The target is lipid A deacylase from Pseudomonadota, modelled with this sequence: MKLWTTLAVAALVAAGPAFADGLTVGVMGGKHNGYERFGANLRLSPMWERDWGGWHAALHPEFELTHFRHEGGNGPDALNEAGGLGLLRMTYGEAGLRPYAEIGLGGALLSRTRLGPKELSTNFQFTERLGLGLEFGRRFSAGWRFSHYSNADIAKPNDGLDVHEVVLGLKF

The starting design is a 65-residue minibinder: LIKVLTFLEDISKELIEKSEEGSKDGNNIKTQIAITWLKLFVIHLKQWKKSLADNAGGGDDDDLF

In silico complex, binder last:
């Protein structure tokens, strides 16, 4: 209780200065092979940006709180996840409807180390993600993400978790 | 999936090269952090591809691609 609560409070305090401008609040949900995930994320202002041809690349800190479920009955049926990652979004075009691609890398803390038949072995997991989508003007985005979680063979078994999701974002 | 990860690896390496060229004019801590992040991403893509290849003989898996 105290550790998890302390980490949540620290994350909120650390995010305070980032609320000044350019925040995107998102929701996400999806499933893959009997595993489901839904949650929310907060993408902060870019920490690095580069223009390159017609592309704009921006690397954002992003934090997420999500909930995983498994329906098969061969072990624990749910776990909670809190993560922090760098999200590099590359958007093409200057205005209106703009396609984007994104990649992500970071870490996550899981509330348990098993979900259904999968053995994840550690509460800490690395996360990678791929995404494609559309930005609508400057405020709204919708897209697809594929999210991969693994312990990178720090401990075995390293069964990992994968999920396809729809991600919606609204910039304030 | 392996083909997509290889494409992303190649693009990421190209971005690293272009970003390193652009940082020649000074110390930009944010650019150095971004380059380091991309290098870590490439390492993790290689690990991910290896994990997929090691599991390829495990039967019919749902493959993204």
């Amino acid at each position: 209780m105290k550790l998890w609560t302390t980490l949540a409070v620290a994350a909120l305090v650390a995010a305070g200065p980032a609320f000044a401008d350019g925040l995107t609040v998102g929701v996400m949900g999806g499933k893959h092979n009997g595993y489901e995930r839904f949650g929310a994320n907060l993408r902060l202002s870019p920490m690095w940006e580069r223009d390159w041809g017609g592309w704009h690349a921006a690397l954002h800190p992003e934090f997420e709180l999500t909930h995983f479920r498994h329906e098969g009955g061969n072990g624990p049926d749910a776990l909670n996840e809190a993560g922090g990652l760098g999200l590099l979004r590359m958007t093409y075009g200057e205005a209106g409807l703009r396609p984007y691609a994104e990649i992500g890398l970071g870490g996550a803390l899981l509330s348990r180390t098993r979900l259904g038949p999968k053995e994840l072995s550690t509460n800490f997991q690395f996360t990678e993600r791929l995404g494609l989508g559309l930005e609508f003007g400057r405020r709204f985005s919708a897209g697809w993400r594929f999210s991969h979680y693994s312990n990178a063979d720090i401990a075995k078994p390293n069964d990992g978790l994968d999920v396809h999701e729809v991600v919606l974002g609204l910039k304030f | 999936l392996i083909k997509v990860l290889t494409f992303l690896e190649d693009i990421s390496k190209e971005l690293i090269e272009k970003s390193e060229e652009g940082s020649k004019d000074g110390n930009n801590i944010k650019t150095q952090i971004a380059i380091t992040w991309l290098k870590l991403f490439v390492i993790h893509l290689k690990q991910w591809k290896k994990s997929l290849a090691d599991n390829a003989g495990g039967g019919d898996d749902d493959d993204l691609f």

The site is a largely hydrophobic surface formed by the target's strands and nearby loops. From the binder's first helix, L8 meets target I103 and L130, and L15 meets target W52. The second helix lays W37 and F41 across target I103, G104 and L105, while its H44 and Q47 hydrogen-bond to target E128 and D153, respectively. Both chains have a W48: the binder's rests against target E128, L130, F146 and H148, and the target's lies beside binder A34.

The structures here are models, so every effect on binding is a prediction, not a measurement. Each candidate changes the binder and is compared with the parent sequence, meaning the best design up to that point.

The first candidate carries T31V. Binder T31, in the second helix, only grazes target W48 and R50. Predicted binding is weaker, and the model cannot place the binder reliably. Valine keeps threonine's shape but has a methyl in place of the hydroxyl, which suggests that polarity matters beside the target's arginine.

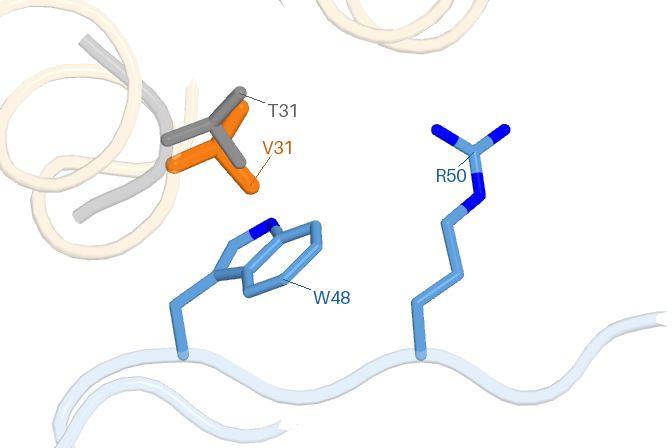
T31V beside target W48 and R50, with the old side chain in gray, the new one in orange and target residues in blue. Each close-up shows one of several predicted models, with close polar atoms joined by dashes; the description keeps to bonds found in a majority of the models.

T31I puts a larger branched side chain at the same lightly held position near target W48 and R50. This also weakens predicted binding, and no dependable bound structure emerges. Like valine, isoleucine probably suffers from having nothing to offer the indole NH or the charged guanidinium group.

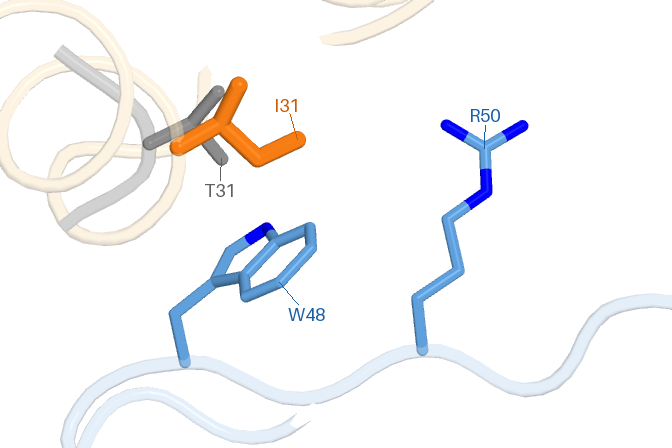
T31I with target W48 and R50.

H44G removes a second-helix side chain that lies against target L105, F126 and E128 and hydrogen-bonds to that glutamate. The candidate is predicted to bind more weakly, and its placement is uncertain. Glycine can supply neither the packing nor the side-chain hydrogen bond, and its flexibility may also loosen the helix.

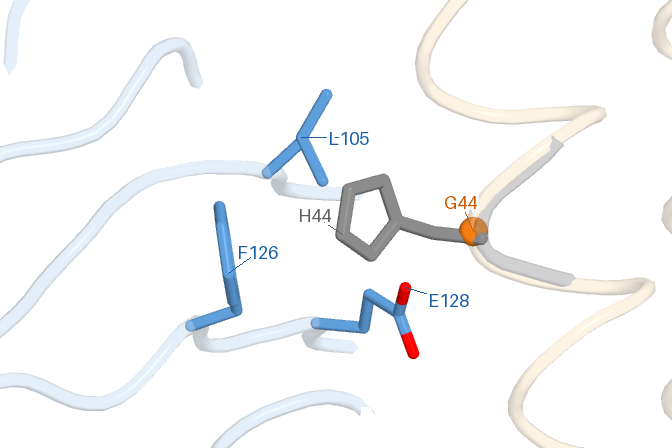
H44G near target L105, F126 and E128.

The next candidate combines T31L and W37V. While T31 just brushes target W48 and R50, W37 covers target L59, G86, L88, I103, G104 and L105 and hydrogen-bonds to the L105 backbone. Predicted binding is much weaker, with no trustworthy model of the complex. Valine is probably too small to stand in for the indole, but the loss cannot be divided between the two changes.

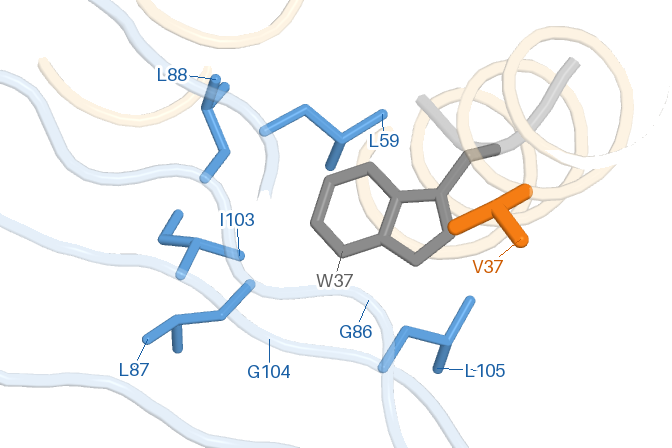
W37V among target L59, G86, L87, L88, I103, G104 and L105.

I33L moves the branch point of a second-helix side chain that rests on target M47. Predicted binding is about the same, and the parent sequence stays. L33 finds no lasting partner, and binder L64 loses touch with target H164. The M47 contact appears to contribute little.

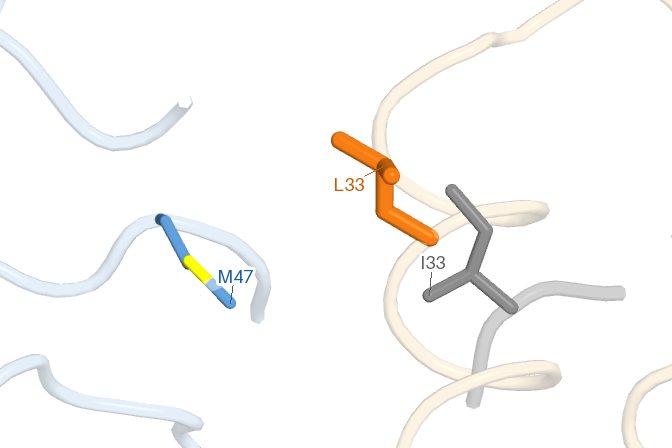
I33L next to target M47.

L15M and F41R come together, one in each helix. L15 sits against target W52, and F41 lies over target I103, G104 and L105. The result is far weaker predicted binding, and the binder has no well-defined position. Burying arginine's charge on a nonpolar patch is a plausible cause, although the methionine could also contribute.

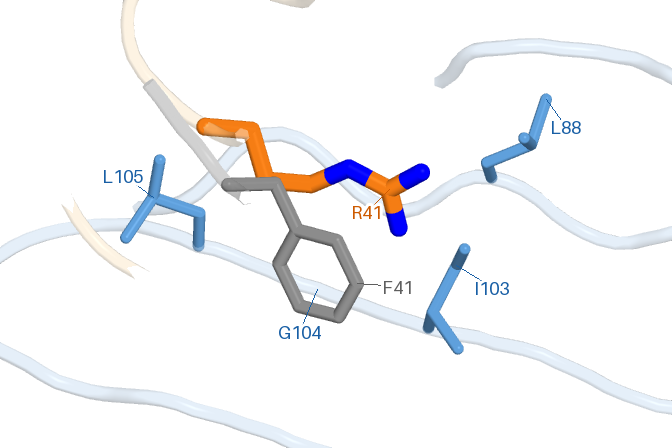
F41R with target L88, I103, G104 and L105.

Another candidate pairs A34T with L64Y. A34 touches target W48, and L64, in the binder's tail, touches target F146 and H164. Predicted binding hardly moves, so neither change is kept. T34 reaches target L59 as well as W48, Y64 meets target H32, F146 and D162, and binder F65 settles against target F146. The rearranged contacts bring no evident net benefit.

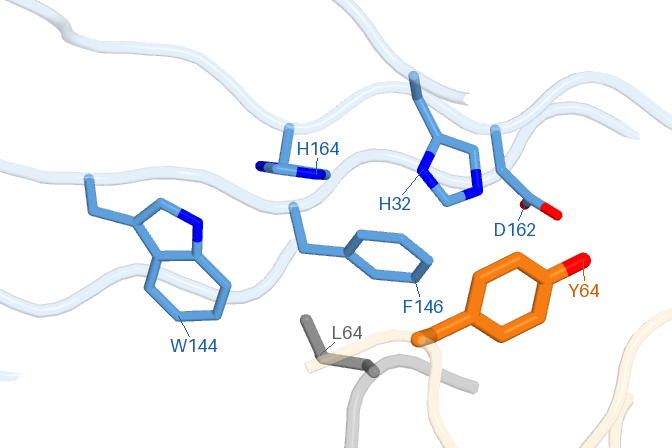
L64Y amid target H32, W144, F146, D162 and H164.

L1M and T31D alter the binder's first residue, which has no consistent target contact, and the threonine at the fringe of target W48 and R50. Predicted binding is stronger, and both changes enter the parent sequence. M1 rests on target F146, while D31 hydrogen-bonds to target W48 and forms a salt bridge with target R50. Binder I33 loses its contact with target M47, and binder W37 its hydrogen bond to target L105. The salt bridge is an attractive explanation, consistent with the results for valine and isoleucine, but neither change is tested alone.

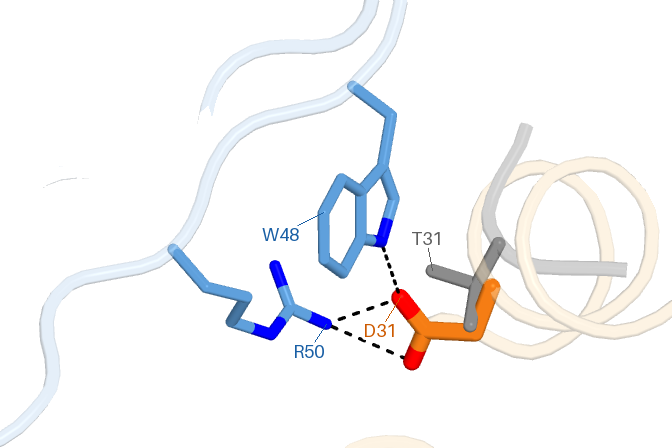
T31D beside target W48 and R50.

L8F enlarges a first-helix residue that, in this parent sequence, only skims target I103 and L130. There is no clear difference in predicted binding, and leucine stays. F8 lies against target I103, L130 and L132, binder I11 gains target M90, and binder W48 gains target L130. These contacts do not explain the flat result.

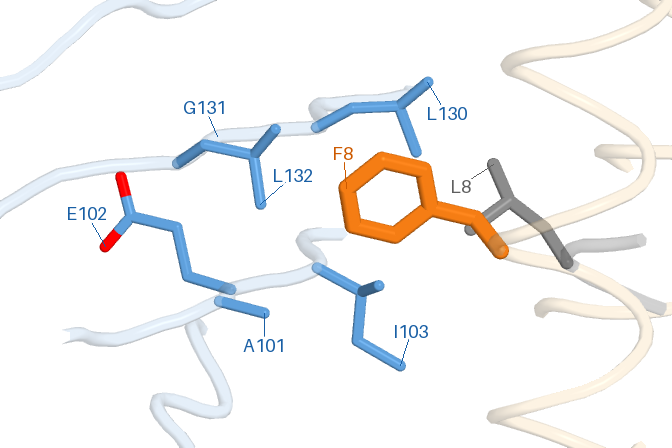
L8F with target A101, E102, I103, L130, G131 and L132.

S12D replaces a small first-helix residue that makes glancing contact with target I103. Predicted binding becomes much weaker, and the model finds no convincing way to seat the binder. A carboxylate here would probably have to shed water against a hydrophobic side chain, with no countercharge like the one available to binder D31.

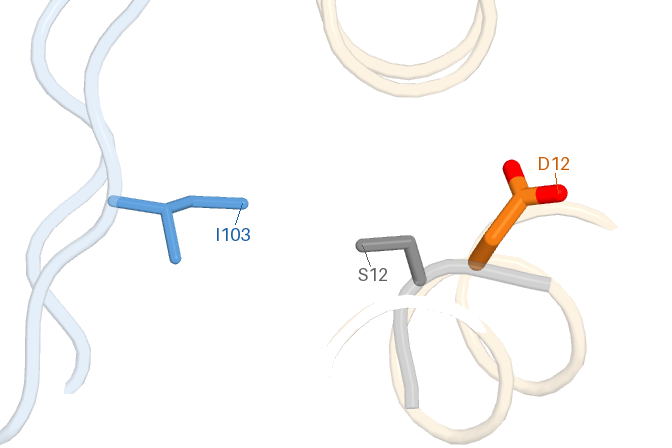
S12D near target I103, with the variant laid onto the pose of the parent sequence.

K30E and D61G are made together. K30, in the second helix, lightly touches target M47 and W48, and D61, in the tail, has no regular partner. Predicted binding is essentially unchanged, and neither is carried forward. E30 remains as peripheral as the lysine, while the G61 backbone hydrogen-bonds to target D162. A bond from a presumably mobile tail may be worth little.

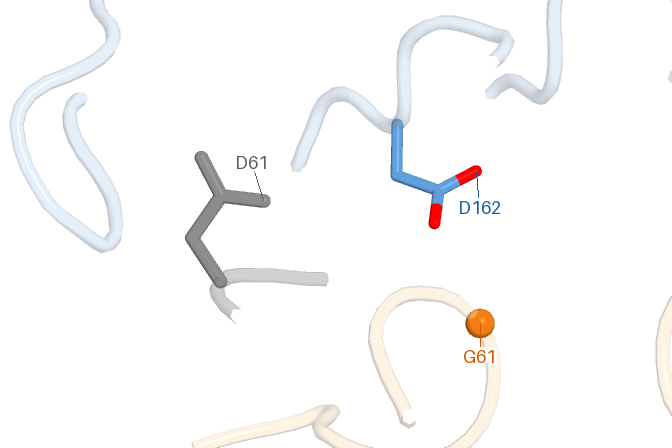
D61G near target D162, with the old binder laid onto the new pose.

H44D puts an acid in place of the histidine that contacts target L105 and F126 and hydrogen-bonds to target E128. Weaker binding is predicted. D44 still touches L105 and E128, but the F126 contact and the hydrogen bond are gone, and binder F41 loses target G104. Repulsion between the neighbouring carboxylates likely adds to the cost of removing the ring.

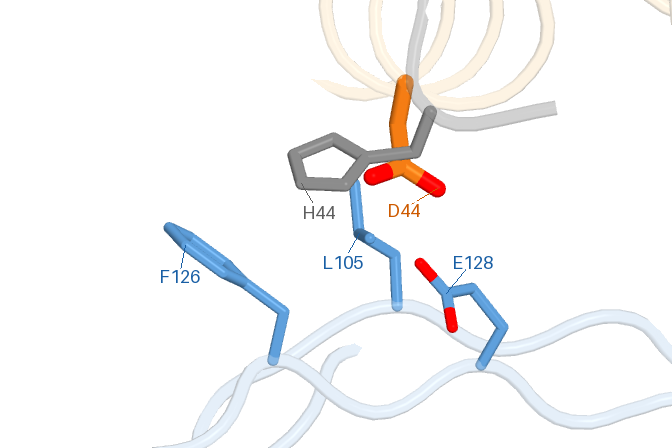
H44D with target L105, F126 and E128.

W37M substitutes a flexible chain for the indole spanning target L59, G86, L88, I103, G104 and L105. Predicted binding weakens. M37 holds only L59 and G86. Binder V4, F7 and I11 pick up target L132, W55 and W52, respectively, while binder M1, H44 and W48 lose target F146, F126 and H148. The target's glycines probably leave a shallow hollow that a broad ring fills better.

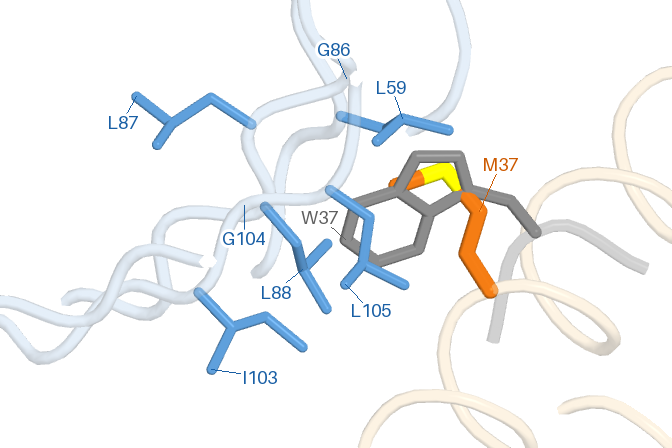
W37M among target L59, G86, L87, L88, I103, G104 and L105.

H44Y places a different ring where histidine meets target L105, F126 and E128. This candidate is about level with the parent sequence in predicted binding, so histidine stays. The binder shifts, and Y44 touches only E128, without the hydrogen bond. Binder V4, F7 and I11 gain target L132, W55 and W52, while binder M1 leaves target F146 and binder W48 leaves target E128 and H148. The hydrogen bond seems dispensable when a ring remains, perhaps because the first helix compensates.

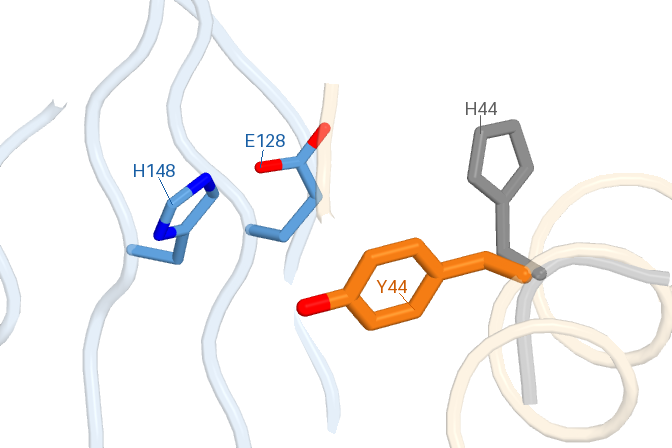
H44Y near target E128 and H148, with the old binder laid onto the new pose.

L8V shortens the leucine that sits loosely by target I103 and L130. The change strengthens predicted binding and joins L1M and T31D in the parent sequence. V8 makes a firm contact with L130. Since phenylalanine touches more of the target without benefit, a compact side chain may simply let the helix sit more comfortably.

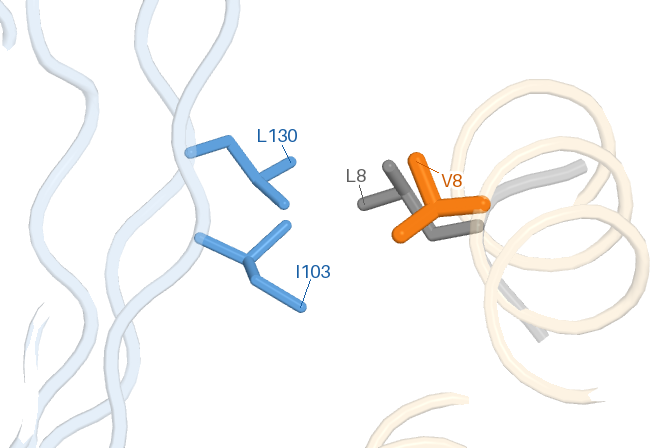
L8V beside target I103 and L130.

W37M is now made in the parent sequence containing V8, where the tryptophan still covers target L59, G86, L88, I103, G104 and L105. Once again predicted binding is weaker. The binder moves, leaving M37 with only L59. Binder M1 gains target W144 and binder V4 gains target L130 and L132, but binder L15, H44 and W48 lose target M90, F126 and H148, respectively. Contacts near the N-terminus apparently cannot replace those of the indole.

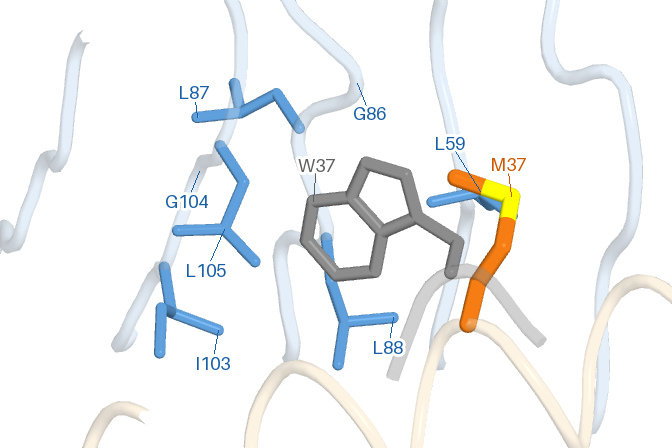
W37M in the V8 background, with target L59, G86, L87, L88, I103, G104 and L105.

L15V trims the first-helix leucine that lies against target W52 and M90. The model predicts weaker binding. V15 has no stable contact, and as the binder repositions, its V8 loses target L130 and its K18 loses target W52. Binder M1 gains target H164, and binder W48 gains target R129 and S147. The change that suits position 8 probably leaves this position too short to reach the target.

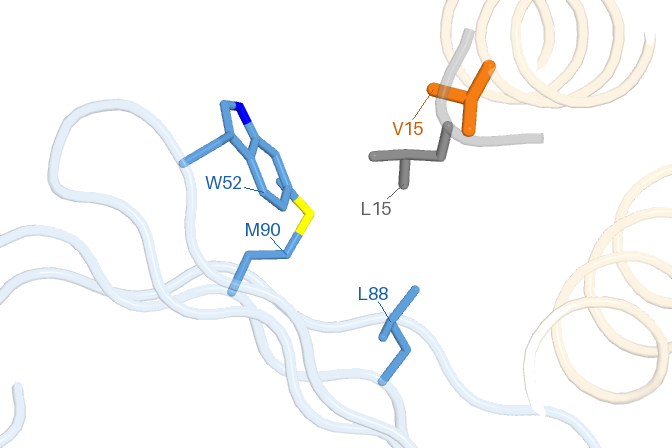
L15V with target W52, L88 and M90.

W37F offers a smaller aromatic ring to the patch that tryptophan occupies on target L59, G86, L88, I103, G104 and L105. Predicted binding comes out weaker. F37 touches all the same residues, binder L38 gains target L88, and binder M1 loses target F146. The contacts alone do not account well for the drop, though the smaller ring may cover the patch less completely.

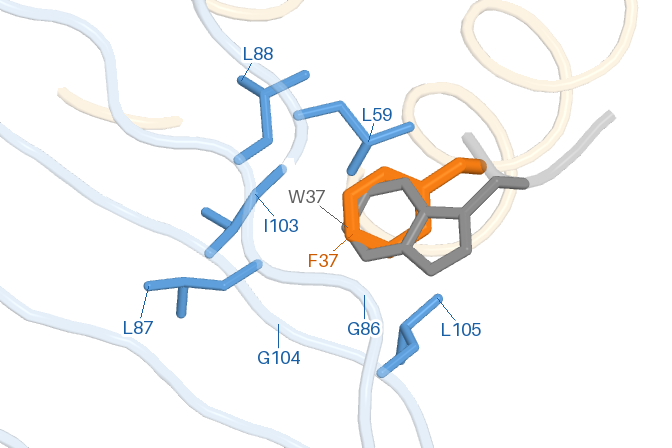
W37F among target L59, G86, L87, L88, I103, G104 and L105.

S19V changes a first-helix serine that is only just within reach of target W48, R50 and W52. Predicted binding is stronger, and the change is kept. V19 nestles against target W48 and W52, and its methyl groups probably bury the faces of these rings better than a hydroxyl does.

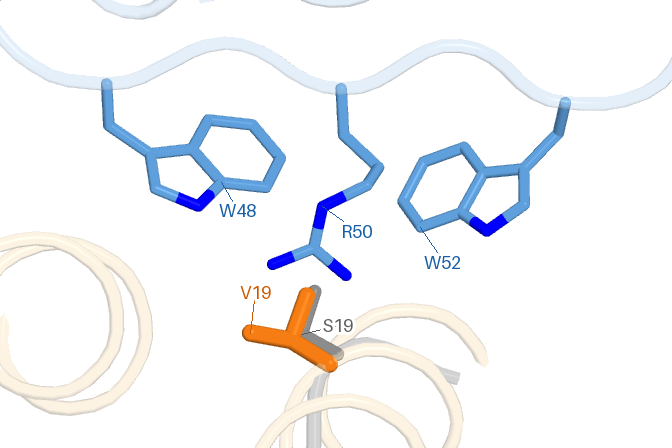
S19V beside target W48, R50 and W52.

The best design overall carries L1M, L8V, S19V and T31D: MIKVLTFVEDISKELIEKVEEGSKDGNNIKDQIAITWLKLFVIHLKQWKKSLADNAGGGDDDDLF

Its predicted binding is much stronger than that of the starting design, and its interface is modelled with confidence.

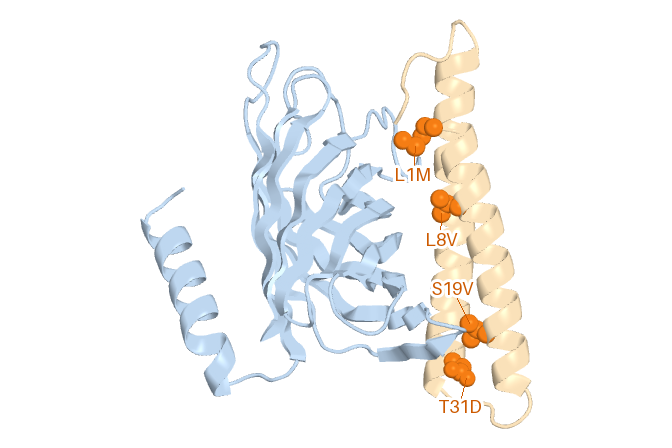
The whole final complex, with the target in pale blue, the binder in pale orange and the side chains that differ from the start as orange spheres.

The predictions favor a binder that covers this target's hydrophobic strands with well-fitted side chains and places polar groups where they have partners. At the centre, position 37 prefers tryptophan to methionine or phenylalanine, with binder F41 alongside on target I103, G104 and L105. Position 44 does best with a ring, either histidine or tyrosine. The first helix favors compact valine at 8, the longer leucine at 15, and valine at 19 against target W48 and W52. Aspartate at 31, paired with target R50, is favored together with methionine at 1. Binder Q47 and W48 also sit in the modelled interface, though no candidate varies them.

The changes to avoid, by these predictions, are a smaller side chain at 15 or 37, glycine at 44, valine or isoleucine at 31, and aspartate facing target I103 or E128. Arginine at 41 is suspect as well, although it appears only alongside another change. The changes tried at 30, 33, 34 and in the tail make little difference to predicted binding.